The starting design is a 125-residue nanobody that rests all three CDR loops against a phage protein, at a largely helical site. All structures and binding effects described here come from computation, not measurement.

Target: MAKLKRNIIQLVEDPKANEIKLQTYLTPHFISFEIVYEAMDLIDDIEDENSTMKPREIADRLMDMVVKIYDNQFAVKDLKERMHAPDGMNALREQVVFITQGQQTEETRNFIQNMK

Starting nanobody: QVQLQESGGGLVQAGGSLRLSCAASGRTSSIVSMGWFRQAPGKEREFVAAISLILGRTKYVDSVKGRFTISRDNSKNTVYLEMNSLKPEDTAVYYCGALLEFGRITSGPENYNYWGQGTQVTVSS

Modelled complex:
């Protein structure tokens, strides 16, 4: 059986705890090309020369997209409250780069490889 | 962290051509766009061209439109600037910059997060 490329995102399990523990989520085994089109359309809107999107709107739209990529395993509220700051925007970027270009970080590749 | 390395500069006669390369290394999955800027002695760094690594949308300063072409090879984490019909006015140190923030492709150097060390382009008459 062919193994399809997957990505991960890590959220703080309990943001109020003194000890930080991370919960790892993986993208679904299969991601339809419709999700890729939605991500490309979002980036096209963001990069449009005439765009009036402010940084908060961009972040909100990216979070909505990440929730879709992960098939609603978490909600936008979880990203806002449990995403590991100060890396939050970088984490969102990496998810969009993954879905549009198939690129993973070395850390992600190692994590997935060690799951075998 | 991202590291950028420019190459391909040199001395060329007016009307000639050069191809610059900028290879990115390190945490390259974070890069959204890359751009070329240039700085002549005693002047501020000015925008030349930029490209989105995601959709390939490009932006050029008017003075180079039709003469310069920016392109990308995502598999090598490299962008190129093909410069044709070079003029003495194009003489400058050319810098590659990497942008990590989503948004409109920007011509402002203050928005770029990482820079290369530059490559000299000299166009003689």
């Amino acid at each position: 059986m062919a193994k399809l490329k997957r990505n991960i995102i890590q959220l703080v399990e309990d943001p109020k705890a003194n000890e930080i523990k991370l919960q790892t989520y993986l993208t679904p085994h299969f991601i339809s090309f419709e999700i890729v089109y939605e991500a490309m359309d979002l980036i096209d809107d963001i990069e449009d020369e005439n765009s009036t999107m402010k940084p908060r709107e961009i972040a909100d739209r990216l979070m909505d997209m990440v929730v879709k990529i992960y098939d609603n395993q978490f909600a936008v509220k979880d990203l806002k409250e449990r995403m590991h700051a100060p890396d939050g925007m970088n984490a969102l970027r990496e998810q969009v780069v993954f879905i549009t270009q198939g690129q993973q970080t070395e850390e992600t590749r190692n994590f997935i490889q060690n799951m075998k | 962290q991202v590291q950028l390395q420019e190459s391909g500069g040199g001395l060329v006669q007016a009307g000639g051509s050069l191809r610059l390369s900028c290879a990115a290394s390190g945490r390259t999955s974070s890069i959204v766009s890359m751009g070329w800027f240039r700085q002549a002695p005693g002047k501020e760094r000015e925008f030349v061209a930029a490209i989105s690594l995601i959709l390939g949308r490009t932006k050029y300063v008017d003075s180079v439109k039709g003469r310069f072409t920016i392109s990308r090879d995502n598999s090598k984490n490299t962008v190129y600037l093909e410069m044709n019909s070079l003029k003495p006015e194009d003489t400058a140190v050319y810098y590659c910059g990497a942008l990590l923030e989503f948004g409109r492709i920007t011509s402002g150097p203050e928005n770029y997060n990482y820079w290369g060390q530059g490559t000299q382009v000299t166009v003689s008459s």

Numbering is sequential along each chain, with no antibody scheme. The binder's Ile54, Leu55 and Phe102 cover a hydrophobic patch around the target's Ile43, while its Ser52, Arg57 and Arg104 meet the acidic stretch from Asp44 to Glu49. CDR1 lies along the target's Asn90, Arg93 and Glu94.

The first mutant combines L100I and G103L in CDR3. Leu100 hydrogen-bonds through its backbone to the target's Arg93, and Gly103 grazes the target's Ile46, Glu47 and Ile58. The result is a predicted loss, with no reliable placement on the target. Leucine may crowd the space glycine leaves, though either mutation could be responsible.

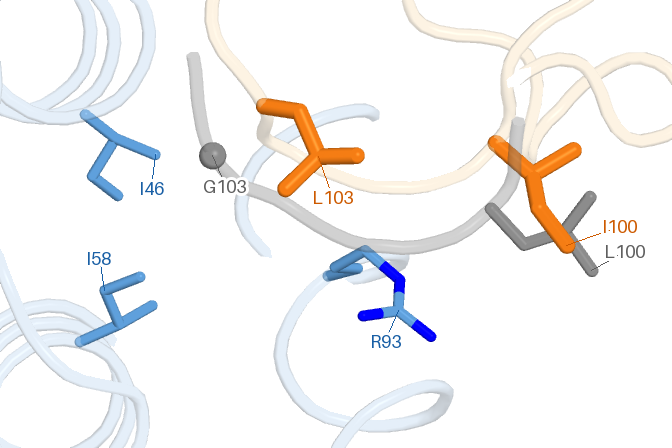
G103L and L100I near the target's Ile46, Ile58 and Arg93, with old side chains gray, new ones orange and target residues blue. Here and below, any dashes link polar atoms that lie close in one sampled model; the text counts only contacts that most of the models share.

R27K and E101Q alter CDR1's salt bridge to the target's Glu94 and CDR3's faint contact with its Arg93. The mutant scores level with the parent, which stays. Neither new residue holds a steady contact, so that salt bridge seems dispensable.

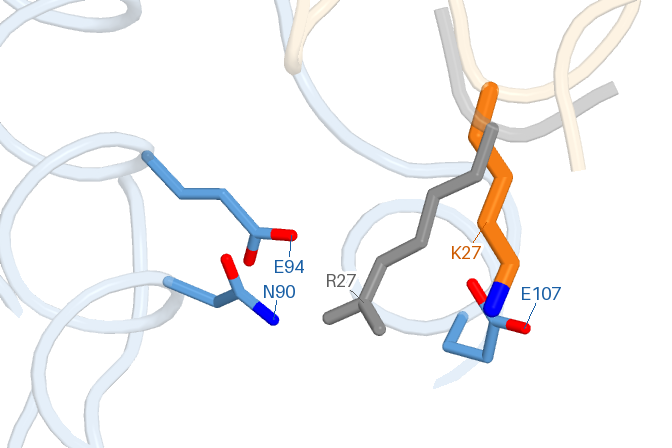
R27K beside the target's Asn90, Glu94 and Glu107.

Next come S29L and G108E. Ser29 in CDR1 only brushes the target's Glu94, Val97, Gln103 and Thr105, and Gly108 in CDR3 has no lasting contact. The mutant comes out ahead in the prediction and becomes the parent. Leu29 packs against the target's loop at Gln103, Gln104 and Thr105, while Glu108 remains unengaged. The added packing is the likelier cause, although the mutations are not separated here.

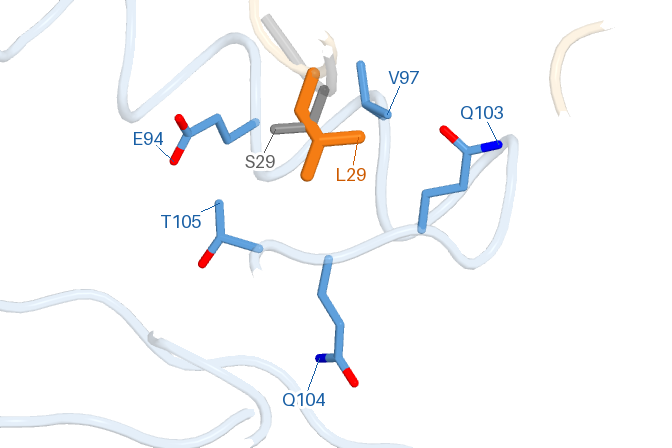
S29L among the target's Glu94, Val97, Gln103, Gln104 and Thr105.

R27L is paired with F102Y. In this parent Arg27 just reaches the target's Asn90, whereas Phe102 sits against its Ile43, Leu62, Arg93 and Val96. A large predicted loss follows, and the binding mode becomes uncertain. Burying a hydroxyl among mostly hydrophobic side chains could be costly, but R27L may contribute.

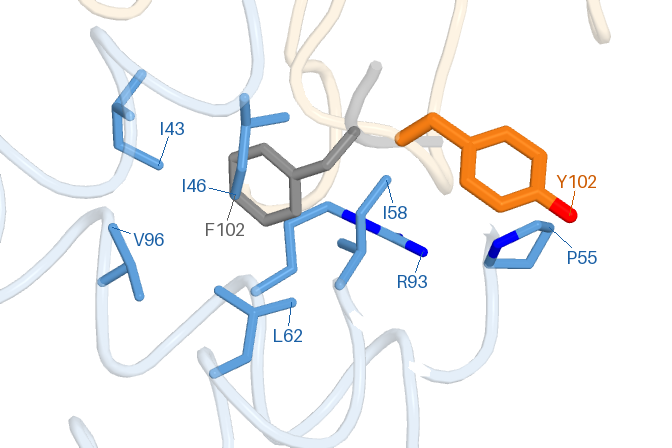
F102Y, overlaid on the parent's pose, with the target's Ile43, Leu62, Arg93 and Val96.

L29Y and S30K change Leu29, packed on the target's Gln103 to Thr105, and Ser30, whose backbone bonds to the target's Arg93. This mutant scores far below the parent and finds no convincing pose. Tyrosine may be too bulky, or lysine may be repelled by Arg93.

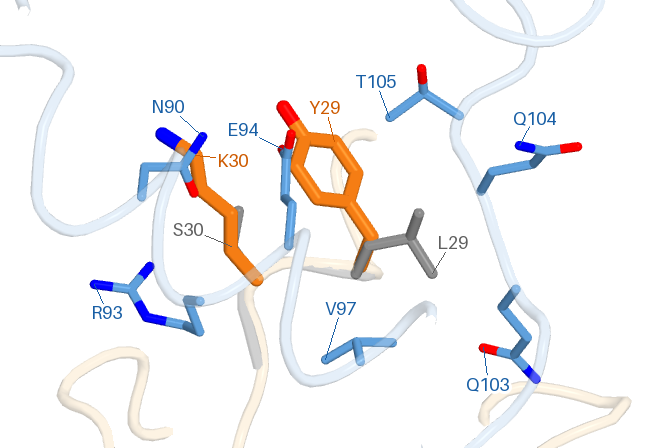
L29Y and S30K, laid onto the parent's pose, near the target's Asn90, Arg93 and Gln103 to Thr105.

L55Y and R104H involve two loops. Leu55 in CDR2 lies on the target's Met40, Ile43 and Asp44, and Arg104 in CDR3 rests on its Asp48, Glu49 and Ser51, bonding to the Glu49 backbone. The mutant comes out far behind in the prediction, without a dependable placement. A ring may fit poorly where leucine lies against the helix, but the histidine's share is unknown.

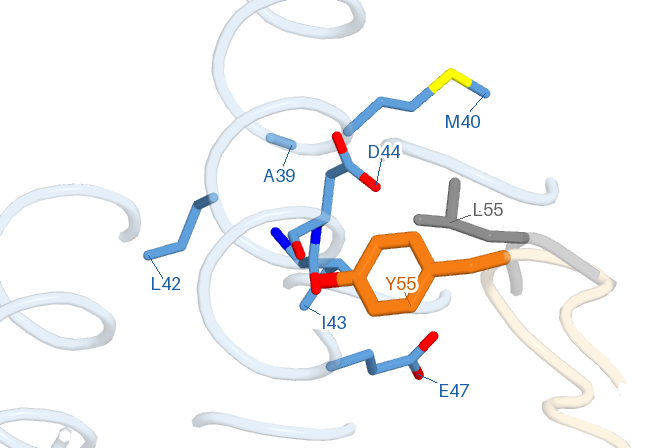
L55Y, superposed on the parent's pose, beside the target's Met40, Ile43 and Asp44.

L29F alone swaps the leucine on the target's Gln103 to Thr105 for an aromatic residue. It scores below the parent. Phe29 packs on the target's Glu94 and Thr105 but gives up the glutamines, and the binder's Ile54 loses its packing on the target's Thr100. The rigid ring probably matches this loop less well than leucine does.

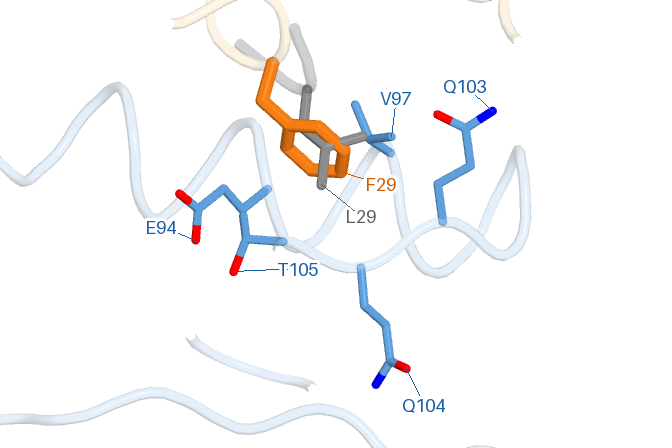
L29F with the target's Glu94, Val97 and Gln103 to Thr105.

L53R replaces a CDR2 leucine that now only skims the target's Gln101. It brings a predicted gain and is carried forward. Arg53 lies across the target's Val97, hydrogen-bonds to Gln101 and Gln103, and also reaches Gln101 through its backbone. Arginine seems suited to this mixed surface, with an aliphatic stem for the valine and a polar tip for the glutamines. Elsewhere, the binder's Phe102 trades the target's Val96 for Ile46, and Arg57 and Arg104 lose some contact.

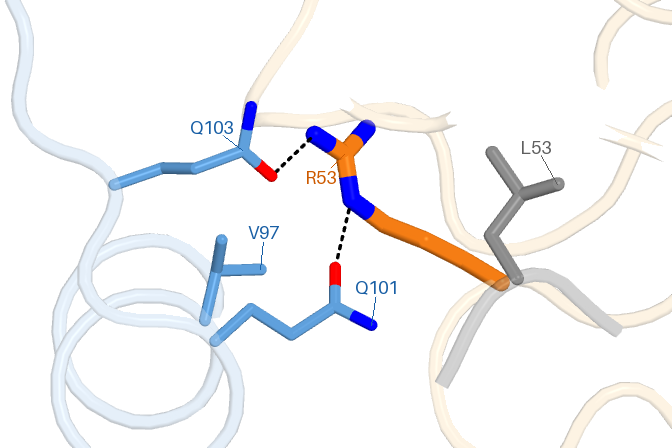
L53R next to the target's Val97, Gln101 and Gln103.

S52I and R53Y change both that arginine and its neighbor Ser52, which hydrogen-bonds to the target's Glu47. The predicted loss is large, and no pose can be trusted. Isoleucine has no hydroxyl to offer Glu47, and tyrosine is unlikely to reproduce arginine's bonds, so both may matter.

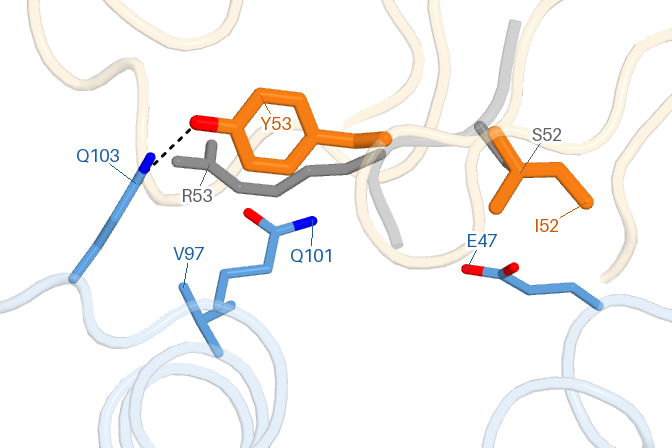
R53Y and S52I with the target's Glu47, Val97, Gln101 and Gln103.

L29S restores the original serine opposite the target's Gln103 to Thr105. With it comes R57K, at a CDR2 arginine that forms a salt bridge with the target's Asp44 and both packs on Glu47 and bonds to its backbone. The mutant falls far behind in the prediction and lacks a credible pose. Lost leucine packing may be part of the reason, but the starting design docks with Ser29, so the contacts do not fully explain it.

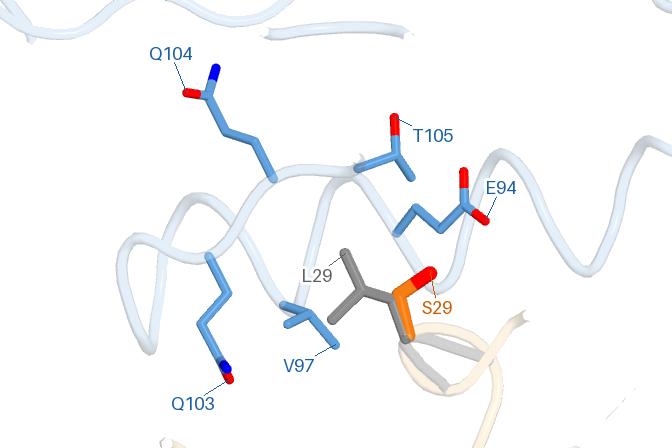
L29S, mapped onto the parent's pose, near the target's Glu94, Val97 and Gln103 to Thr105.

L29Y returns, now with V32E. Leu29 covers the same target loop, and Val32 in CDR1 leans on the target's Arg93. The pair scores far below the parent, with its placement unresolved. Glutamate might pair with Arg93, but it also puts charge into a packing contact. Tyr29 is a suspect too, given the result with phenylalanine.

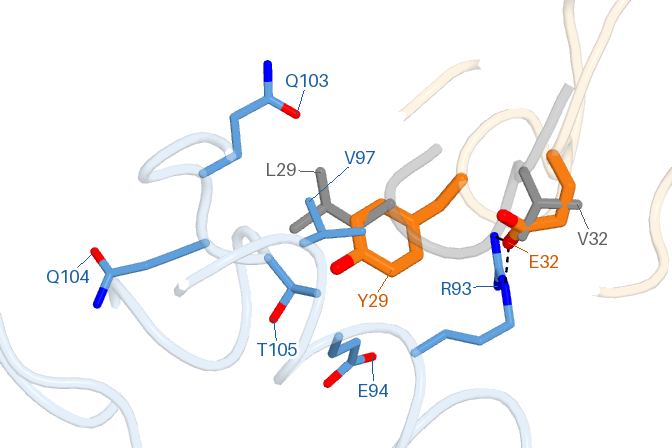
L29Y and V32E facing the target's Arg93, Glu94, Val97 and Gln103 to Thr105.

L100F enlarges the residue whose backbone bonds to the target's Arg93. The prediction is essentially unchanged, and the parent is retained. Phe100 keeps the bond, and the binder's Arg104 regains packing on the target's Ser51. A main-chain contact can plausibly survive some side-chain swaps.

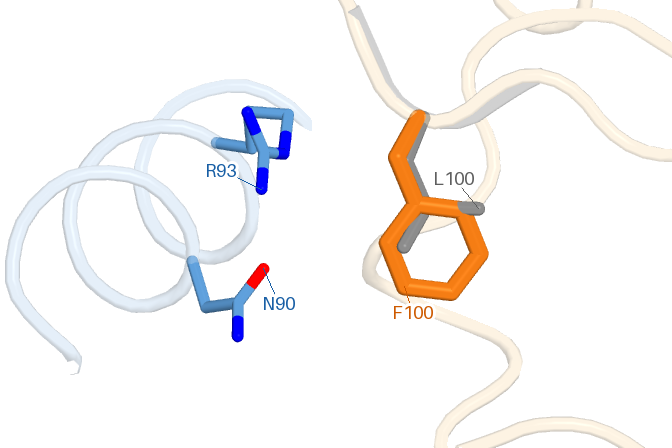
L100F beside the target's Asn90 and Arg93.

L100Q and E101W change that same leucine and the adjacent Glu101, which is in marginal contact with the target's Arg93. The outcome is a large predicted loss. Gln100 drops the backbone bond and merely grazes the target's Asn90, while Trp101 packs on Met89 and bonds to Asn90. The binder's Phe102 leaves the target's Ile43 and Ile46 for Pro55, and Ser30 loses its bond to Asn90. The new contacts seem to come at the price of pulling CDR3 off the hydrophobic patch.

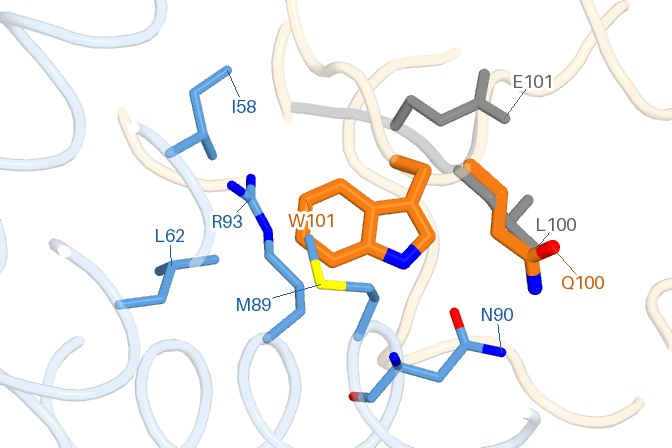
E101W and L100Q near the target's Met89, Asn90 and Arg93.

S52T and R104P both face the acidic stretch. Ser52 bonds to the target's Glu47, while Arg104 packs on its Asp48 and Glu49 and bonds to the backbone of Glu49 and Ser51. This mutant scores above the parent and replaces it. Thr52 keeps the Glu47 bond and adds packing there, and Pro104 lies against Glu47, Asp48 and Glu49. The binder's Arg57 gains a salt bridge to Glu47 and recovers its bond to the Asp44 backbone, and Phe102 shifts from Ile46 back to Val96. Threonine's methyl may tighten the fit and proline may stiffen CDR3, but neither is tested alone.

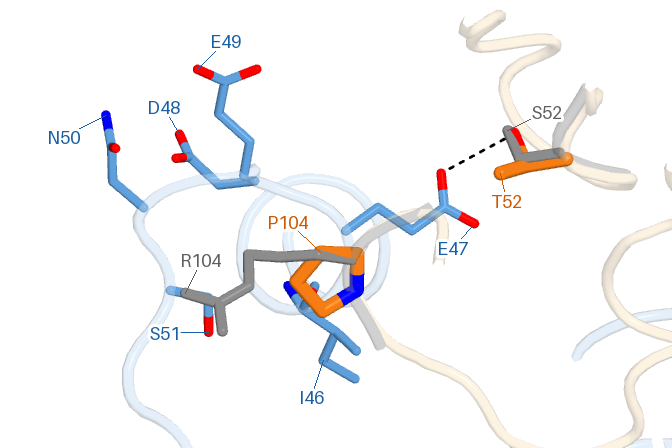
R104P and S52T along the target's Ile46 to Ser51.

R57K, by itself, shortens the side chain that bridges to the target's Asp44 and Glu47. It comes out even in the prediction, so the parent stands. Lys57 keeps the Asp44 interactions and the Glu47 packing but not the Glu47 salt bridge, and the binder's Phe102 loses Val96. A positive charge near Asp44 appears sufficient. This points toward L29S in the earlier pairing, although that parent was different.

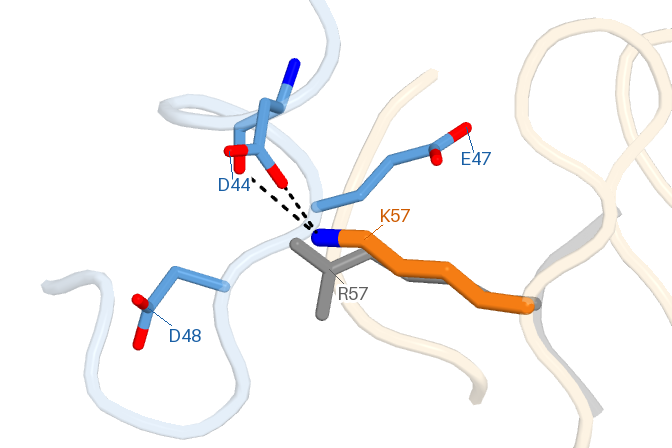
R57K beside the target's Asp44, Glu47 and Asp48.

The best design carries S29L, S52T, L53R, R104P and G108E. It scores far above the start, and its modelled interface is confident.

Final nanobody: QVQLQESGGGLVQAGGSLRLSCAASGRTLSIVSMGWFRQAPGKEREFVAAITRILGRTKYVDSVKGRFTISRDNSKNTVYLEMNSLKPEDTAVYYCGALLEFGPITSEPENYNYWGQGTQVTVSS

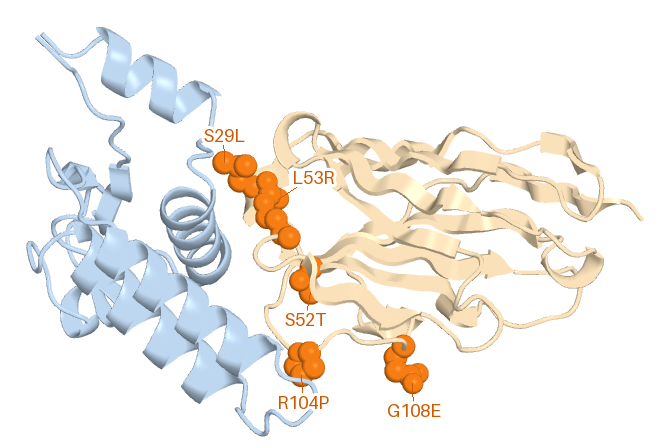
The final complex, with the target pale blue, the binder pale orange and side chains that differ from the start as orange spheres.

For this target, the predictions favor hydrophobic cover around Ile43, supplied by the binder's Ile54, Leu55 and Phe102. Against the target's Gln103 to Thr105 loop they prefer leucine at binder position 29, and beside Val97, Gln101 and Gln103 they prefer arginine at 53. The acidic stretch appears to suit a small hydroxyl residue at 52, arginine or lysine at 57 and, alongside Thr52, proline at 104. Position 100 takes leucine or phenylalanine, both preserving the backbone bond to the target's Arg93, while the salt bridge from 27 seems optional.

The predictions argue against aromatic residues at 29 and changes that draw Phe102 away from the target's Ile43. With less certainty, because they appear only in pairs, they also disfavor tyrosine at 53, 55 or 102, charge at 30 or 32, isoleucine at 52 and bulk at 103.